The target was a methylated-DNA-[protein]-cysteine S-methyltransferase DNA binding domain-containing protein from the bacterial candidate phyla.

Target sequence: MNFYAQVYKITKKIPPGKVSTYGQIASLISSPRAAIMVGWALHLTKPQDKVPWQRVINSKGMISTTCLDHPKEQQAFLLRQEKVKVNEIDGNYFIDLTKYLWWPRA

Starting nanobody, numbered sequentially along the chain: QVQLVESGGGLVQAGGSLRLSCVVSGSVSDDYVMGWYRQAPGKQRELVAAIRDPRITFYVDSVKGRFTISKDNAKKTVYLQMNSLKPEDTADYFCNLIDPDSVEILVWGQGTQVTVSS

Computed backbone of the complex, before any changes:
Amino acid sequence: MNFYAQVYKITKKIPPGKVSTYGQIASLISSPRAAIMVGWALHLTKPQDKVPWQRVINSKGMISTTCLDHPKEQQAFLLRQEKVKVNEIDGNYFIDLTKYLWWPRA
Amino acid sequence: QVQLVESGGGLVQAGGSLRLSCVVSGSVSDDYVMGWYRQAPGKQRELVAAIRDPRITFYVDSVKGRFTISKDNAKKTVYLQMNSLKPEDTADYFCNLIDPDSVEILVWGQGTQVTVSS
């Protein structure tokens, strides 16, 4: 299974109302230095793939990357629909990882 | 105090080529990821290409096969070679630095305009 397919498989396991980080997903697929590549894989998702890309944020608890298909305002909107509190400070979106970080079972 | 300065933009006919440069000034690790983003009028910035090292690159589908990102660590410069340009490539092009571990954008350049005429 290639790296991108592994990212999508793990991302699909994140429950609604929880988030993961790029680094956490990278570690779960035994590639702990590949956090940025997780982000790249998620930029390529399409709606038919049913990958919950909105549930992945950076390790600062921030929605930090954007593209035309995955804009940060849409990510904040989707997370709020899942009852995740998304705070906006100076045009940046933050999530409290102490409340919302997913703790996957081994 | 890290700054990024883009250059190489301009007006080009469709099918033509341009090479963008992004020079990093200040003290920065060679381990940082450098990316190229673009922003067309009325749209959000979108990722175009990124590079961590010569073997770890990323391209969005709309530019694969036409654009090539490269990095010269000695000159602290990242390049974007843009071939087979299309009018839909018209945008302001920005480079940035990204911490590869936190996935945090550390700094943006000021941008360089690319206009592709039909």

All structures and effects described here were computed, not measured in an experiment.

The predicted effect of the first swap, R52K, was roughly neutral. Arg52, in the binder's CDR2, had hydrogen-bonded to the backbone of the target's Arg33 while holding a like charge close to it. Lysine kept the charge but only grazed Arg33 and Trp40, suggesting that the bond had been worth little. The starting design remained the parent sequence.

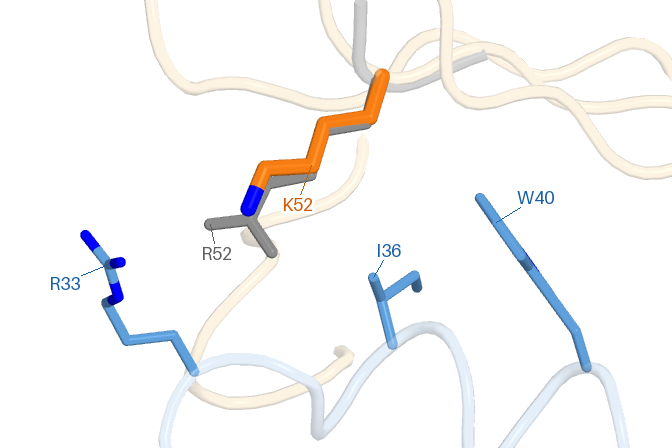
R52K beside the target's Arg33, Ile36 and Trp40, with the old side chain in gray, the new one in orange and target residues in blue. Dashes in these pictures mark polar contacts in a single prediction; the text goes by what most predictions agree on, which may be fewer bonds.

T57W, F58H and E104Y together sharply weakened predicted binding. In CDR2, Thr57 had brushed the target's Trp40, and Phe58 had rested against Trp40 and Leu44. In CDR3, Glu104 had formed a salt bridge with the target's Lys60. The variant could not be placed reliably on the target, and no single swap could be blamed.

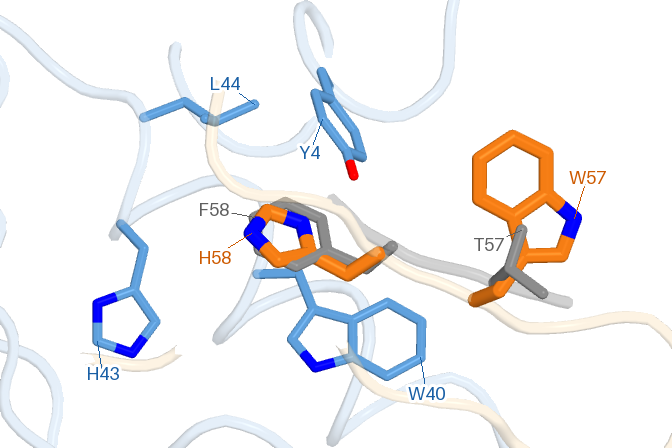
F58H and T57W laid onto the earlier pose, near the target's Tyr4, Trp40, His43 and Leu44.

The E104P variant probably bound far less strongly than the parent sequence, and it had no dependable docked position. Proline removed the charge that paired with the target's Lys60 and also restricted the CDR3 backbone. Either could have accounted for the loss.

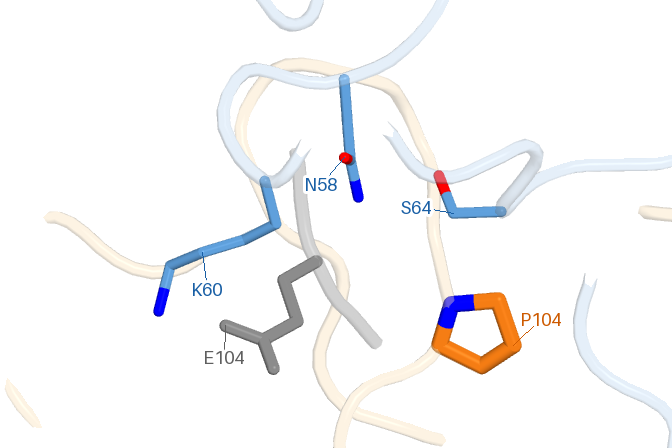
E104P laid onto the earlier pose, near the target's Asn58, Lys60 and Ser64.

With V33A, the binder was predicted to grip the target better. Val33 in CDR1 had leaned on the target's Ile36, which the smaller alanine hardly reached. Less contact did not explain a gain, though trimming the side chain may have eased crowding. Ala33 joined the parent sequence.

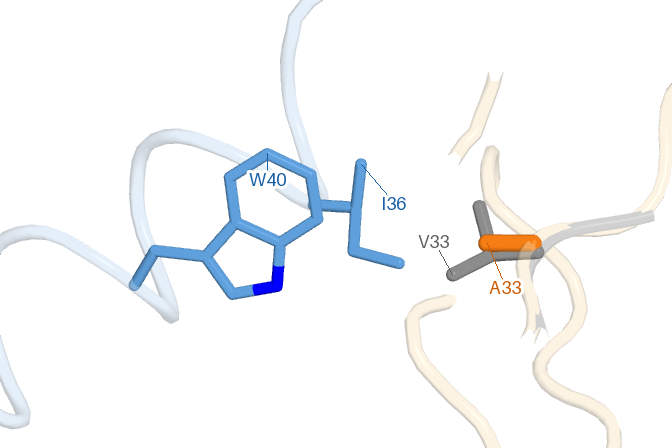
V33A next to the target's Ile36 and Trp40.

Swapped into the parent sequence, A50S, F58L and I98L badly impaired modelled binding. The binder's Ala50 had sat against the target's Trp40, Phe58 against Tyr4, Trp40 and Leu44, and Ile98 against Ile36. The variant's placement was uncertain. Adding a hydroxyl and reshaping two hydrophobic side chains may have spoiled the fit to this greasy surface, but the effects could not be separated.

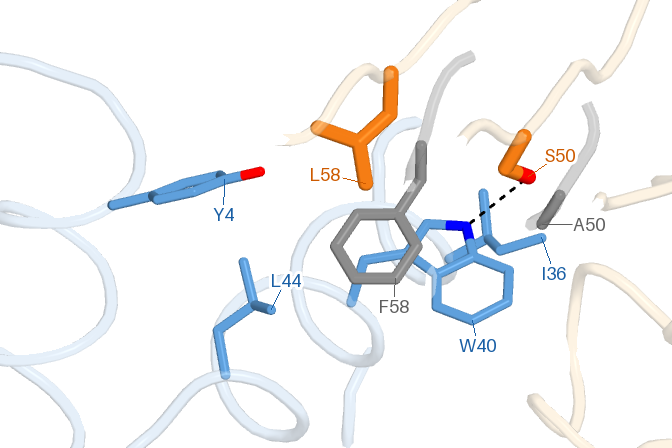
F58L and A50S with the target's Tyr4, Ile36, Trp40 and Leu44.

When M34I, I56R and S102Q were made together, predicted binding went up a great deal. Position 34 in CDR1 had no lasting target contact before or after, and Arg56 in CDR2 lay against the target's Met37 and Trp40 as isoleucine had.

The visible change was in CDR3, where Ser102 had only skimmed the target's Tyr22, Asn58 and Ser59. Gln102 nestled against Asn58 and Lys60, hydrogen-bonded to Ser59 and its backbone, and used its own backbone to bond with Asn58 and Ser64. The binder's Glu104 also gained contact with the target's Met62. A longer side chain that can both donate and accept hydrogen bonds plausibly suited this polar loop, although its share of the gain was not isolated. All three swaps were carried forward.

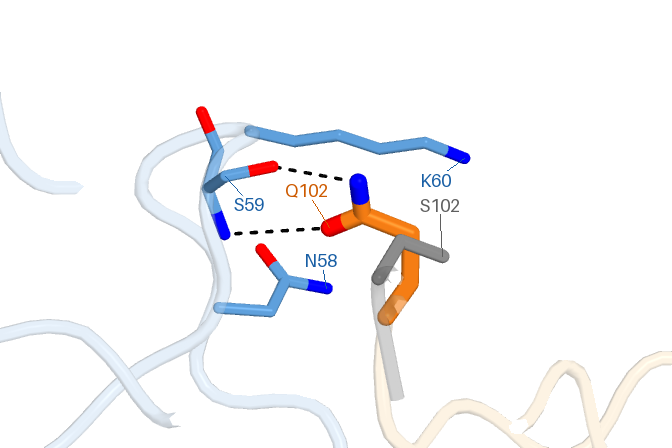
S102Q beside the target's Asn58, Ser59 and Lys60.

Judged against this new parent sequence, the computed effect of R52Y was an improvement. Tyrosine gave up the hydrogen bond to the backbone of the target's Arg33 and touched Arg33, Ile36 and Trp40 only lightly. Elsewhere, the binder's framework Tyr37 gained a bond to the backbone of the target's Thr66, while Ile98 lost contact with Ile36. Since lysine here had changed little, removing the positive charge near Arg33 may have been what helped. Tyr52 was kept.

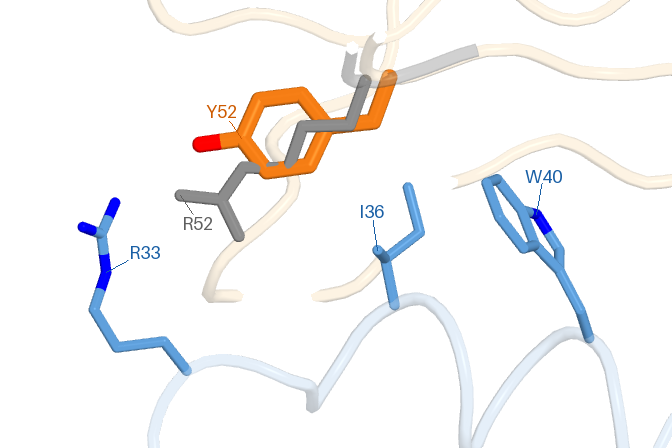
R52Y among the target's Arg33, Ile36 and Trp40.

P100G, in CDR3, greatly weakened modelled binding. Pro100 had pressed against the target's Ile36 and shared a backbone-to-backbone hydrogen bond with it, whereas glycine merely brushed Ala35 and Ile36. The binder's Ala33, Tyr52 and Ile98 picked up contact with Ile36, but Arg56 lost its hold on Trp40. Proline's ring likely supplied both a hydrophobic surface and a stiffer loop.

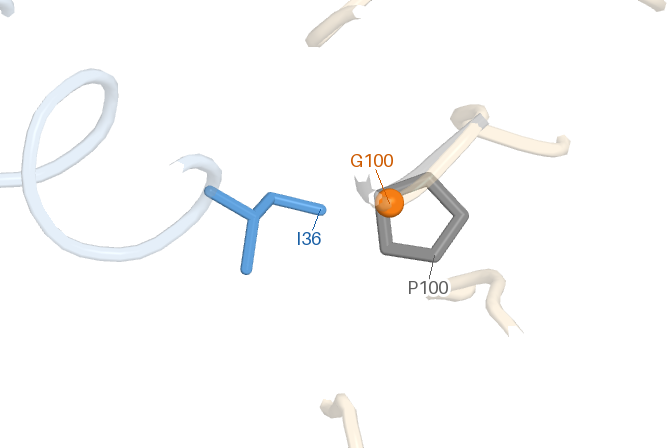
P100G next to the target's Ile36.

The I105L variant probably bound much less strongly, with no trustworthy bound arrangement. Ile105 in CDR3 had bonded to the target's Ser64, backbone to backbone. Leucine could in principle do the same, so the contacts left the result unexplained. Isoleucine branches closer to the backbone, which may have favored the shape this bond required.

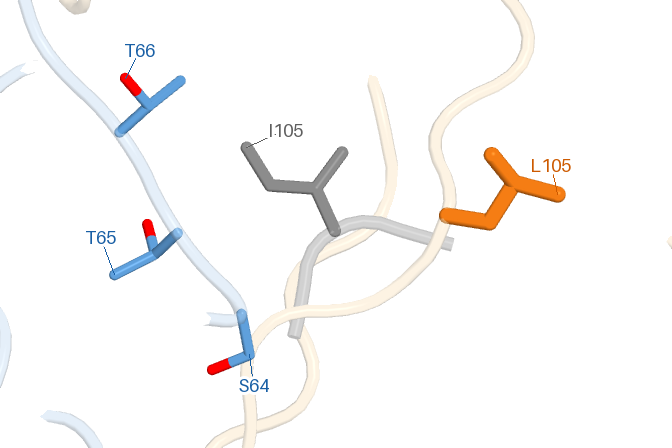
I105L laid onto the earlier pose, near the target's Ser64, Thr65 and Thr66.

With F58L, Q102S and I105R, the binder was expected to grip far worse. Its pose shifted, and Leu58 just reached the target's Tyr4 where phenylalanine had covered Trp40 and Leu44. Ser102 lost glutamine's hydrogen bonds, and Arg105 grazed the target's Thr66 without bonding to Ser64. The binder's Tyr37, Glu46 and Arg56 also lost contacts with Thr66, Leu68 and Trp40, respectively. The damage was too widespread to assign to one swap.

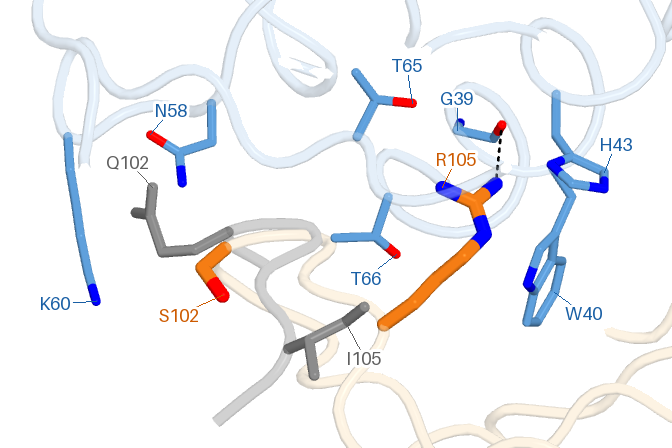
Q102S and I105R with the target's Gly39, Trp40, His43, Asn58, Lys60, Thr65 and Thr66.

Swapped into the parent sequence, I51K severely impaired predicted binding. Ile51 in CDR2 had scarcely met the target's Trp40, and lysine made no consistent contact. The binder's Ile98 regained the target's Ile36, but framework residues Tyr37 and Glu46 let go of Thr66 and Leu68. Position 51 usually points into a nanobody's core, so a charge there may have disturbed the binder's own shape.

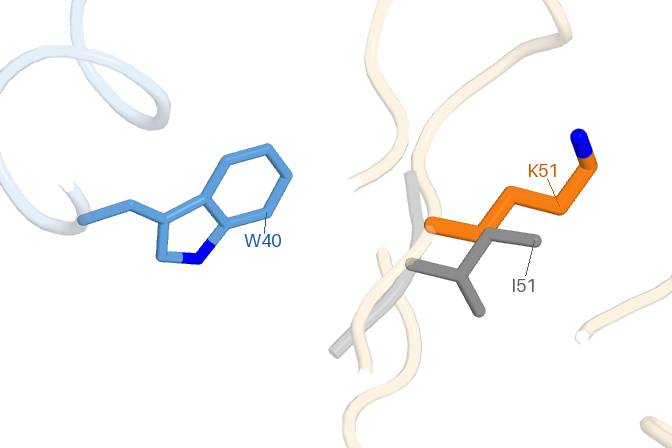
I51K near the target's Trp40.

When T57G was made, computed binding went down. Threonine's faint contact with the target's Trp40 disappeared, and the neighboring Arg56 lost both Trp40 and a hydrogen bond it had by then formed with the backbone of Arg33. The binder's Gln102 also sat less snugly on the target's Asn58. New contacts from Tyr52 to Ile36 and Trp40, and from Ile98 to Ile36, did not compensate. Threonine may have served mainly to steady CDR2.

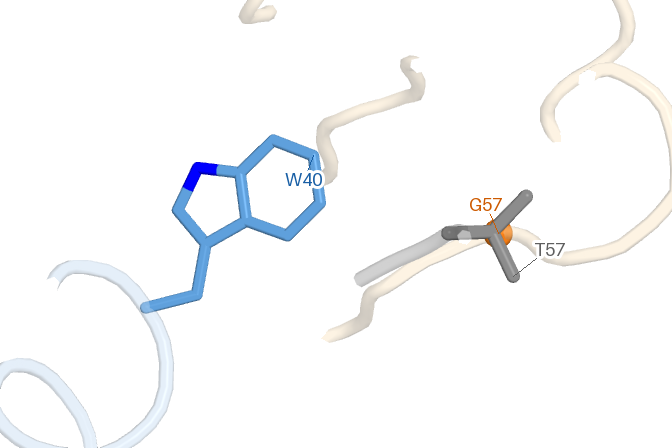
T57G near the target's Trp40.

The predicted effect of Y52L, F58Y and I105L was a large reduction in binding, and the variant could not be docked with any certainty. The swaps removed the binder's ring near the target's Arg33, added a hydroxyl to the ring facing Trp40 and Leu44, and altered the residue bonded to Ser64. I105L had been very costly alone, so this said little about the other two.

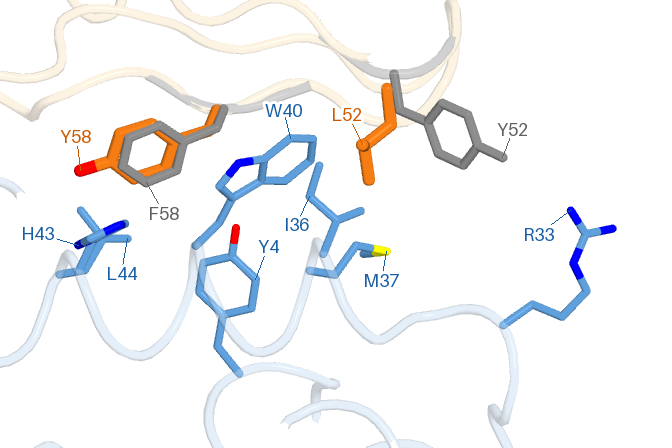
F58Y and Y52L laid onto the earlier pose, with the target's Tyr4, Arg33, Ile36, Met37, Trp40, His43 and Leu44.

F58P, Q102S and V103D together weakened modelled binding drastically, leaving no credible complex. Val103 in CDR3 had been tucked against the target's Tyr22, Ala35, Ile36 and Thr65, with its backbone bonded to Ser64. Aspartate would be an awkward guest in such largely nonpolar surroundings. But the binder also lost the Phe58 ring and the Gln102 amide, so the cause stayed open.

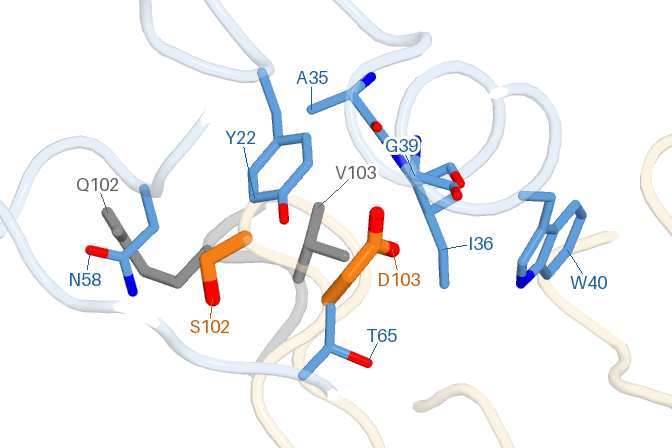
V103D and Q102S laid onto the earlier pose, with the target's Tyr22, Ala35, Ile36, Gly39, Trp40, Asn58 and Thr65.

The variant carrying Y32F, Y52A and Q102T probably bound far less strongly. Position 32 in CDR1 stayed clear of the target, and Ala52 only skimmed the target's Ile36 and Trp40. Thr102 still met Asn58 and Lys60 and kept a backbone bond to Asn58, but lost the bonds to Ser59 and Ser64.

The binder's Pro100 also came away from Ile36, and Glu104 from Ser64, while Tyr37 and Ile105 gained contacts with Thr66, and Ile98 with Ile36. CDR3 appeared to have settled differently, though which swap drove this was unclear.

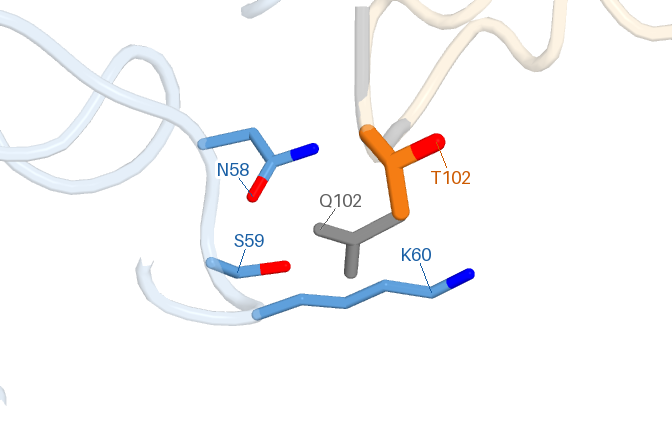
Q102T beside the target's Asn58, Ser59 and Lys60.

With Q102G alone, the binder was predicted to grip much worse, and its position on the target became uncertain. Glycine had no side chain to reach the target's Asn58, Ser59 and Lys60, and it probably loosened CDR3 as well.

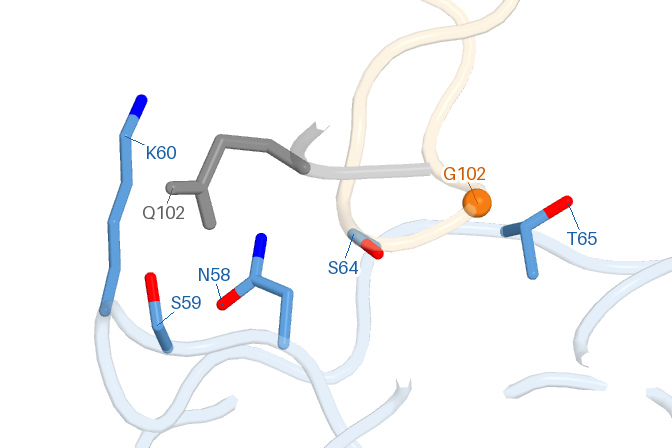
Q102G laid onto the earlier pose, near the target's Asn58, Ser59, Lys60, Ser64 and Thr65.

Swapped into the parent sequence, Q102P also heavily impaired computed binding and gave no reliable placement. Proline lacks both glutamine's side-chain amide and a backbone NH to offer the target's loop. With a flexible and a rigid replacement both faring poorly, glutamine's hydrogen bonding looked like the important feature.

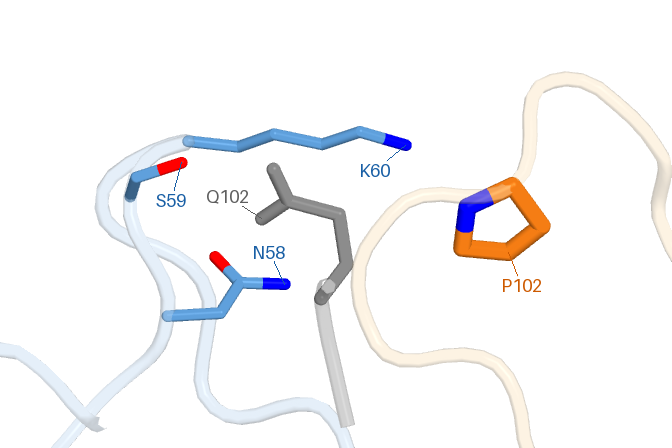
Q102P laid onto the earlier pose, near the target's Asn58, Ser59 and Lys60.

The best design overall carried V33A, M34I, R52Y, I56R and S102Q. It was predicted to bind far better than the starting nanobody, with a confidently modelled interface.

Final sequence: QVQLVESGGGLVQAGGSLRLSCVVSGSVSDDYAIGWYRQAPGKQRELVAAIYDPRRTFYVDSVKGRFTISKDNAKKTVYLQMNSLKPEDTADYFCNLIDPDQVEILVWGQGTQVTVSS

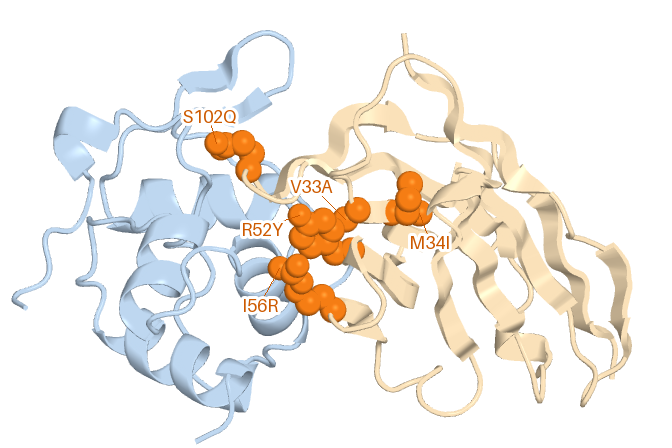
The final complex, with the target in pale blue, the binder in pale orange and the side chains that differ from the start as orange spheres.

The predictions favored a binder that matched two kinds of surface on this target. The polar loop around the target's Asn58 to Ser64 was best served by CDR3, with glutamine at 102 for hydrogen bonding, glutamate at 104 to pair with Lys60, and isoleucine at 105 holding its backbone against Ser64. The target's hydrophobic helical surface took the binder's Pro100 and Val103 at Ile36, a small Ala50 and aromatic Phe58 at Trp40, and the long Arg56 across Met37 and Trp40. The preferences at 50, 56, 58 and 103 were less certain, because those positions only changed alongside others. Framework residues Tyr37, Glu46 and Leu47 added contacts with the target's Thr66, Leu68 and His43.

At the binder's position 33, the models preferred alanine to valine, and at 52, an uncharged tyrosine to arginine or lysine. They disfavored glycine at 57, 100 and 102, proline at 102 and 104, lysine at 51, and even the modest change to leucine at 105.